Designing a minibinder against a bacterial Asp23/Gls24 family protein

We begin with an 87-residue minibinder built from helices and strands, and the model cannot say with confidence where it sits on its target, a bacterial envelope stress response protein of the Asp23/Gls24 family.

Here is the target: MADKRVELIDEDGRISIAEDVIASIARIAAEKVDGIAHSSGSASGGLMSIFGGEDVAPNIKTDLSNETVRVELRISVEYGYPVHEVAQGVQQNVQRDIEQLAGVTVSNVDVFVKKVVPPHTHSVEE

And here is the starting binder: SKFDAKAEIKKALKEGVELLEFDAKSDEDLKKFDALVDALYELEGGKVFAYEPNNDSGNGKGKWALVLKKTEEEAEKAAKKAAKKSQ

Backbone model:
């Protein structure tokens, strides 16, 4: 049973959101960034969820002392994209989308660049 | 005065450096970091682990770590340990 929830208390009361909802928002936001590599090299984001054991699942942590959420992401970057730009884009997209869609404050988005892989499905090959 | 990323990576590998930390404080530093990633990619045949454990600015500047000569699991553990030290 997924009892882990993110709870935010503000002047309007308590907001309670399942961590897997926040993790889904994070994953989708990260996949929109140019230069993100998928495990299969496919453009289909669904394959990343199928290969979740390939370290693509976001890790969500609640920091109740600051009433914030930390997100940890493991990504792979296509060679040819600057790693720092890809990581920055992931941080920005993930923070923005979680705060806008889930209404919780994000303190950190820690991005772990797992590896840099050859470009696979881009138009250069085809 | 000339930055030679390939020479830097070769030196680090020969010295047995496990974690090459890089503090990117300027756009020029980011260019040097990109060159280090490219050099490691070429030398290791496409297996590069690079981590930004904490970047409050959101502009890519801050502390980066390139992991040399590790398995994927060891690379992640080293990066998380480095991130905790930088907090």
């Amino acid at each position: 049973m997924a009892d882990k929830r993110v709870e935010l208390i503000d002047e309007d009361g308590r907001i309670s959101i399942a961590e897997d909802v926040i993790a889904s928002i994070a994953r989708i936001a990260a996949e929109k960034v140019d230069g993100i590599a998928h495990s299969s090299g496919s453009a289909s984001g669904g394959l990343m969820s199928i290969f979740g054991g390939e370290d693509v699942a976001p890790n969500i942590k609640t920091d109740l002392s600051n009433e914030t959420v930390r997100v940890e992401l493991r990504i792979s970057v296509e060679y040819g994209y600057p790693v720092h730009e890809v990581a920055q884009g992931v941080q920005q997209n993930v923070q923005r989308d979680i705060e806008q869609l889930a209404g919780v404050t994000v303190s950190n988005v820690d991005v772990f660049v797992k590896k840099v892989v050859p470009p696979h499905t881009h138009s250069v090959e085809e | 005065s000339k930055f030679d990323a390939k020479a830097e990576i070769k030196k680090a590998l020969k010295e047995g450096v496990e974690l090459l930390e890089f503090d990117a404080k300027s756009d020029e530093d980011l260019k040097k970091f990109d060159a280090l990633v490219d050099a490691l990619y070429e030398l290791e045949g496409g297996k590069v682990f690079a981590y930004e454990p904490n970047n409050d600015s959101g502009n890519g500047k801050g502390k980066w770590a390139l992991v040399l000569k590790k398995t994927e699991e060891e690379a992640e553990k080293a990066a998380k340990k480095a991130a905790k030290k930088s907090q």

All the structures and binding changes we discuss are computed, not measured in the lab. Every swap is in the binder, and each step is made from the best design so far and compared with it.

Step 1. We swap E72G, in the third helix, and predicted affinity is lower. Glycine can loosen a helix, but neither version has a reliable placement, so we have no contacts to explain the result.

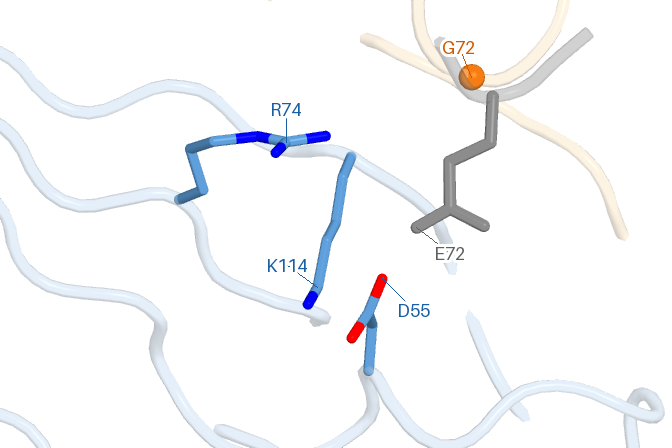
E72G near target Asp55, Arg74 and Lys114, with the old side chain gray, the new one orange and target residues blue. Here and below, any dashes link polar atoms that lie close in one sampled model; a bond that most other predictions lack is treated as absent in the text.

Step 2. E76Q, in the same helix, is predicted to be harmful. It removes a charge while keeping the side chain's size, and the binder still finds no definite site.

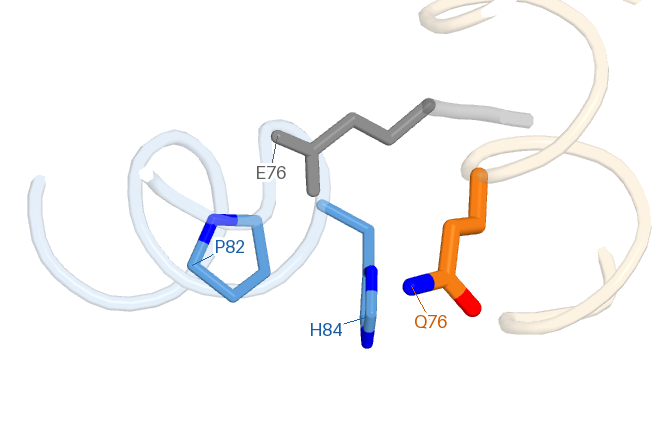
E76Q with target Pro82 and His84, the old binder overlaid on the new pose.

Step 3. D34W/Y51S/G60P/E76G is inferior by the score. These swaps touch two helices, a strand and a loop. Docking remains uncertain, and we cannot single out a cause.

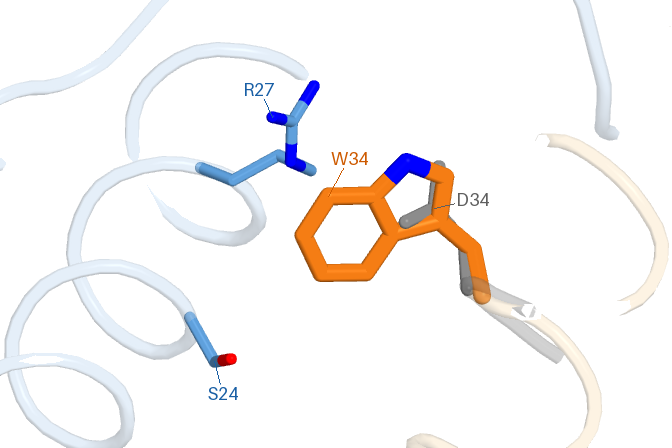
D34W with target Ser24 and Arg27, the old binder overlaid on the new pose.

Step 4. F49D/A82K is expected to reduce affinity. It adds charges to the second strand and third helix, again without settling the pose. We still hold the starting design.

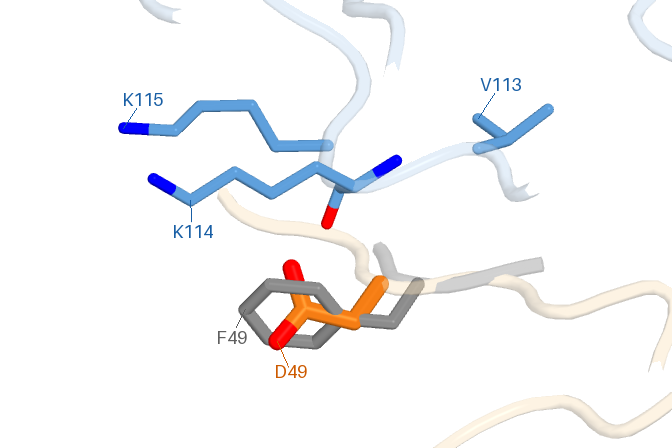
F49D beside target Val113, Lys114 and Lys115.

Step 5. E52I, in the second strand, is predicted to strengthen binding greatly. The binder now takes a definite position. Ile52 rests against target Ala87 and Val111, and its backbone hydrogen-bonds to that of Val111, pairing strand with strand. We can infer that this nonpolar patch resists burying a charged glutamate, whereas isoleucine fills it and favors strand geometry. We carry E52I forward.

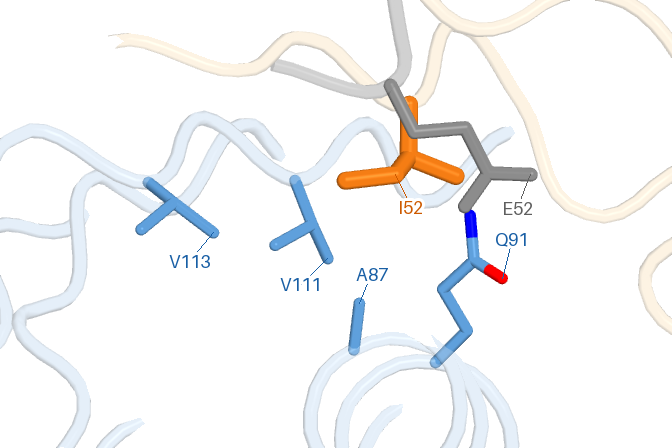
E52I among target Ala87, Gln91, Val111 and Val113.

Step 6. With E42M/K80D, predicted affinity is lower. Methionine cannot keep the hydrogen bond from binder Glu42 to target Tyr79, although binder Asp38 picks one up. In the third helix, Asp80 escapes the repulsion between Lys80 and target Lys61 but gives up a salt bridge to target Glu72. Either loss could matter.

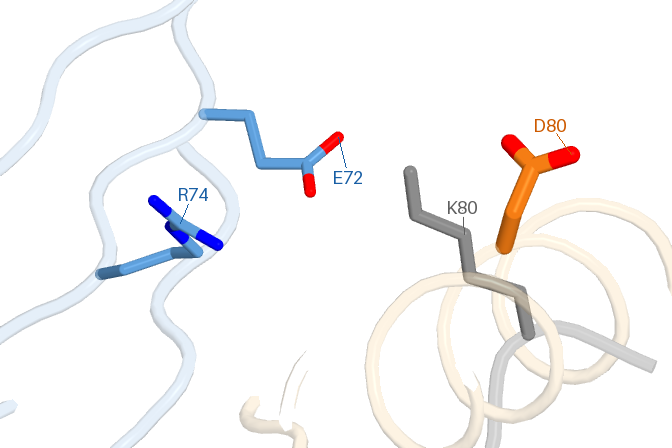
K80D near target Glu72 and Arg74.

Step 7. L30A/F33G/F49E/A50I is predicted to weaken binding. In the second helix, Ala30 still meets target His84, but Gly33 loses a faint contact with Val83. On the strand, Ile50 stays paired with target Val113, while Glu49 only grazes the Lys114 that phenylalanine lay against. The binder shifts and loses backbone bonds to target Val111 and Val116, so disturbed pairing is a plausible cause.

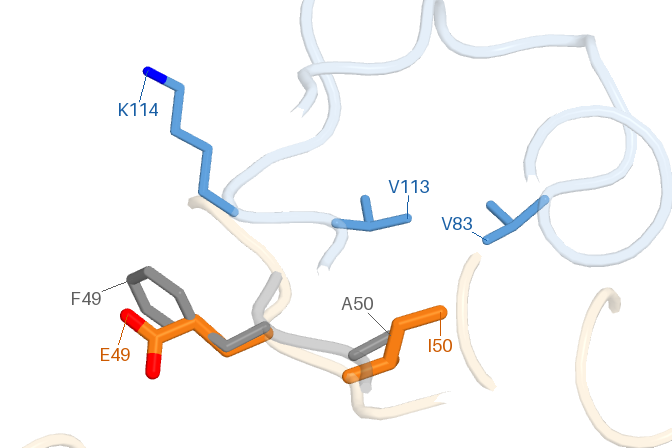
A50I and F49E with target Val83, Val113 and Lys114.

Step 8. E42Q/A50I/E72M/K80R is inferior by the score. Ile50 gains contact with target Val83, and Arg80 keeps its salt bridge while reaching target Phe112. However, Gln42 drops the bond to target Tyr79, Met72 leaves target Lys114, and binder Asp34 loses its hold on the backbone of Val83 and His84. The new packing apparently does not repay these losses.

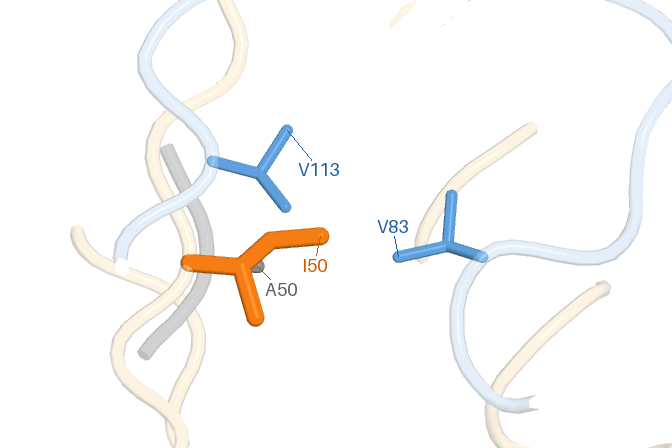
A50I beside target Val83 and Val113.

Step 9. A50V/I52L is expected to reduce affinity sharply. Both swaps look conservative, yet the pose becomes uncertain again. Valine may crowd a spot that alanine fitted, or leucine, which branches farther from the backbone than isoleucine, may sit poorly against target Ala87 and Val111. We cannot separate the two.

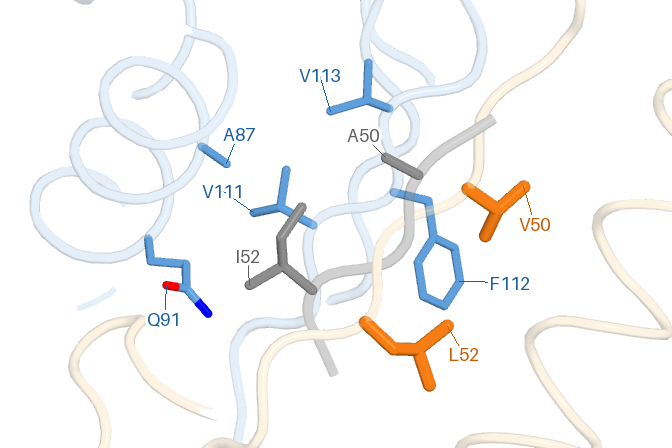
I52L and A50V with target Ala87, Gln91, Val111, Phe112 and Val113.

Step 10. F49V/N55Y is predicted to be harmful. In the loop after the second strand, Tyr55 turns asparagine's glancing contacts into packing against target Gln91 and Val109. But Val49 no longer lies along target Lys114, and binder Ala50 and Ile52 lose packing against Val113 and Ala87. The gain at the edge seems to come with a looser center.

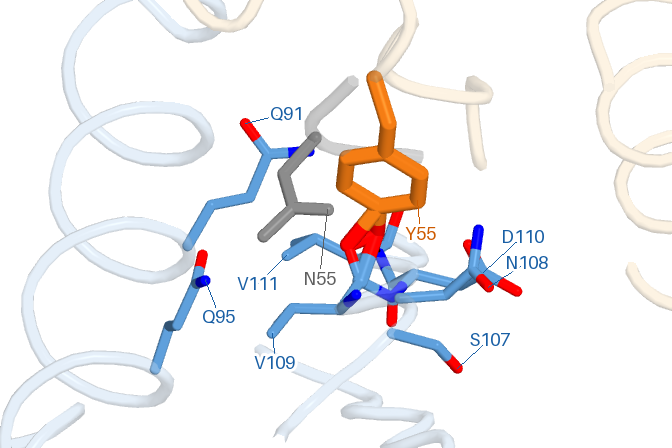
N55Y with target Gln91, Gln95 and the stretch from Ser107 to Val111.

Step 11. A50L is predicted to weaken binding. Leucine keeps alanine's backbone bond and side-chain contact with target Val113 and adds Val83, so the contacts alone do not explain the drop. Since every design with a larger residue here has also fared worse, we may infer that space is tight.

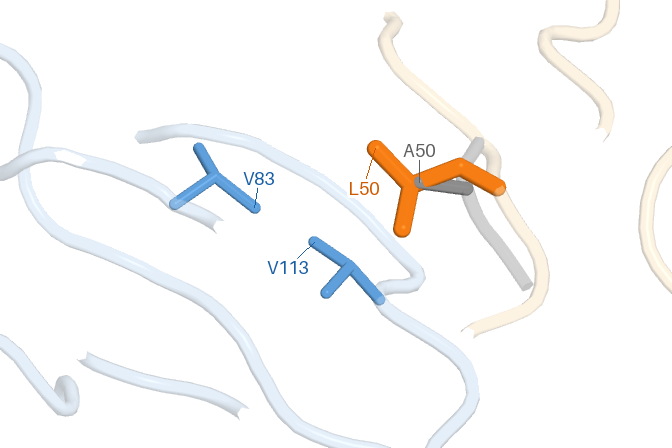
A50L next to target Val83 and Val113.

Step 12. For I52Q, predicted affinity is far lower. The binder loses its well-defined placement against target Ala87 and Val111. Glutamine is neutral, so merely removing the original glutamate's charge is not enough. The patch appears to need a nonpolar side chain, probably of a particular shape.

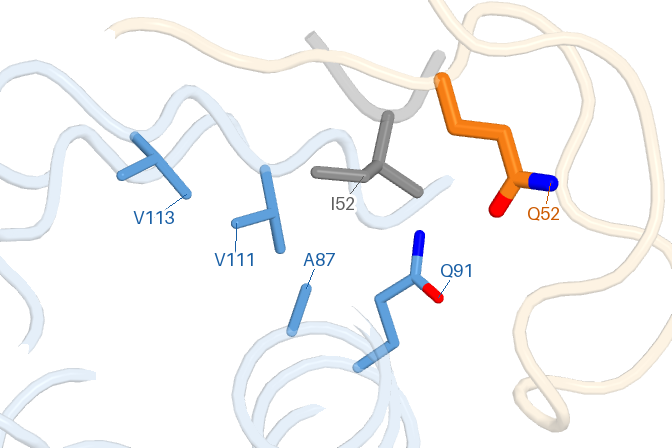
I52Q with target Ala87, Gln91, Val111 and Val113, the variant overlaid on the earlier design's pose.

Step 13. L30M/E42D/F49M/P53K is inferior by the score. Met30 still meets target His84, and Lys53, in a loop, only brushes Gln91 and Asp110. The shorter Asp42 misses the bond to target Tyr79, Met49 makes little contact with Lys114, and binder Gly46 loses its backbone bond to Val116. That end of the interface seems to loosen, though no one swap can be blamed.

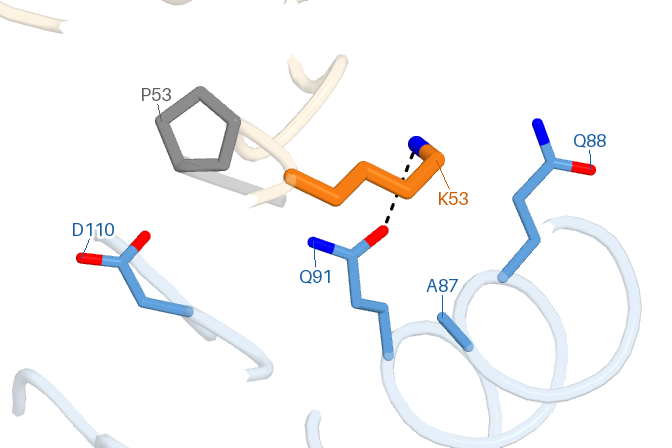
P53K near target Ala87, Gln88, Gln91 and Asp110.

Step 14. L19V/G46S/F49Y/W64Y is expected to enhance affinity. Ser46, in the loop before the second strand, keeps glycine's backbone bond to target Val116 and adds contact with Lys115. Tyr49 preserves a ring against target Lys114, Tyr64 on the third strand meets His84 as tryptophan did, and position 19 stays off the interface. Some contacts with target Asp110, Phe112 and Lys114 fade elsewhere. The serine may help, but the credit belongs to the group, and we keep all four swaps.

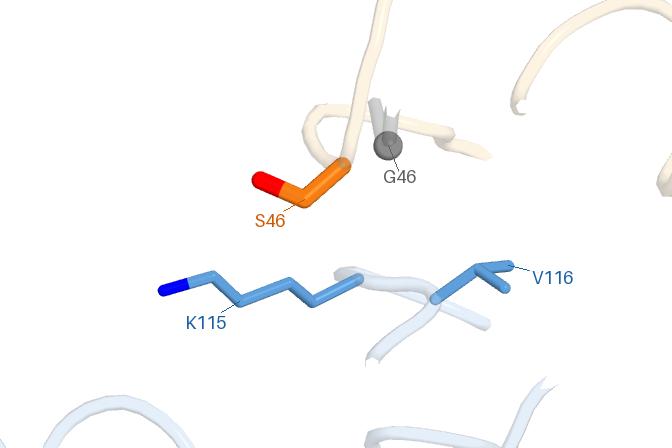
G46S beside target Lys115 and Val116.

Step 15. E44R/D56N is predicted to be helpful. Neither position, one in the second helix and one in a loop, has a steady target contact before or after. Elsewhere, binder Phe33 settles against target Val83, Tyr49 reaches Phe112, and Tyr51 hydrogen-bonds to Asp110. The effect looks indirect, perhaps because a less negative binder suits this acidic target. This becomes the best design so far.

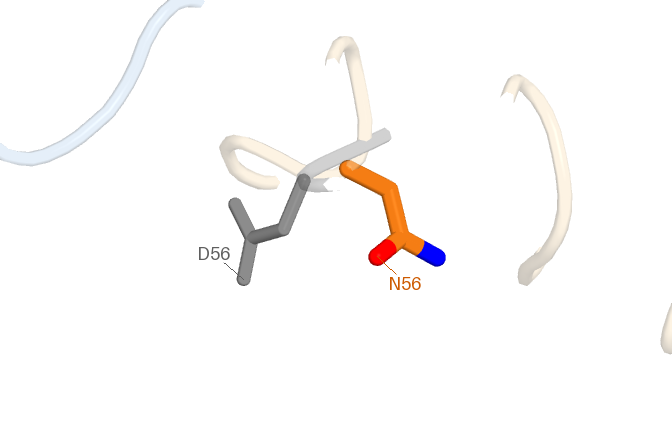
D56N, with no target residue close enough to draw.

Step 16. D38F/Y49L/A50L/A75D is predicted to weaken binding severely. Phe38 extends aspartate's contact with target Tyr79 to Gly80 and Val83, and Leu50 also reaches Val83. Meanwhile, Leu49 and Asp75 both lose target Phe112, and binder Glu72 loses its salt bridge to Arg74. A50L was already unfavorable alone, and uncovering Phe112 while putting a charge in place of its alanine neighbor probably adds to the cost.

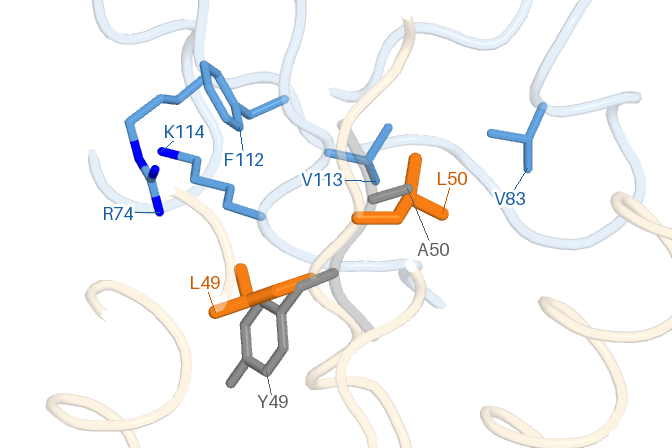
A50L and Y49L with target Arg74, Val83, Phe112, Val113 and Lys114.

Step 17. D34L, in the second helix, is expected to reduce affinity greatly. Asp34 hydrogen-bonds to the backbone of target Val83 and His84, and to the histidine side chain. Leucine keeps only the contact with Pro82, and although binder Ile52 gains neighbors, the contacts gained in step 15 disappear. The aspartate likely caps the start of the target's helix, accepting bonds from exposed backbone NH groups as no hydrocarbon side chain can.

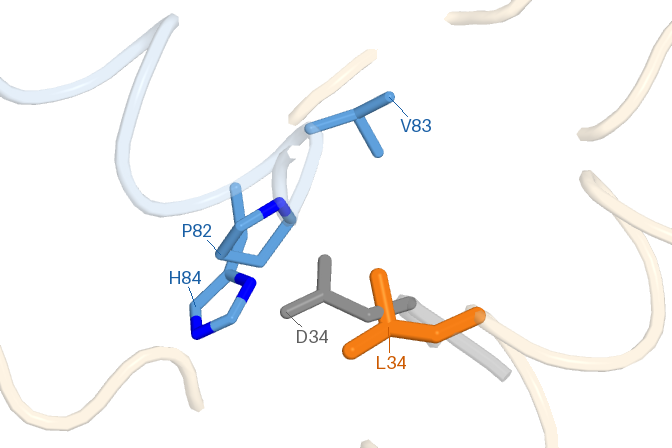
D34L at target Pro82, Val83 and His84.

Our best design overall is therefore the one from step 15, carrying L19V/E44R/G46S/F49Y/E52I/D56N/W64Y. Its interface is modelled with confidence, and its predicted affinity is far higher than at the start.

Here is the final binder: SKFDAKAEIKKALKEGVEVLEFDAKSDEDLKKFDALVDALYELRGSKVYAYIPNNNSGNGKGKYALVLKKTEEEAEKAAKKAAKKSQ

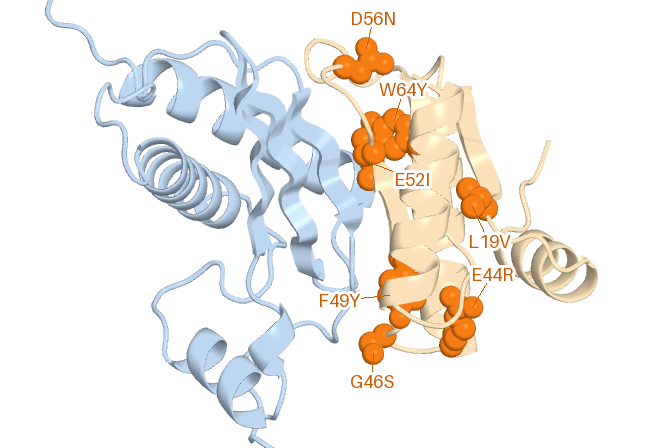
The final complex, with the target pale blue, the binder pale orange and the side chains that differ from the start as orange spheres.

So what does this target want? The predictions favor a binder strand and adjoining loop that pair with the target backbone from Val111 to Val116. On that strand, they favor isoleucine at binder position 52, against target Ala87 and Val111, and a small alanine at 50, against Val113. From the binder's second helix, they favor Asp34 at the start of the target helix bearing Val83 and His84. Single swaps support each of these three choices.

Less certainly, because the evidence comes from combined swaps, they favor an aromatic ring at binder position 49, along target Phe112 and Lys114, alanine at 75 beside Phe112, and glutamate at 42, long enough to bond with Tyr79. The final model also has binder Ser46 against target Lys115, Leu30 and Tyr64 around His84, and Glu72 and Glu76 forming salt bridges with Arg74.

The predictions argue against a polar side chain at binder position 52, added bulk at 50 and a hydrophobic replacement at 34. Extra hydrophobic contact is repeatedly a poor trade here when the strand pairing or the helix cap is disturbed along with it.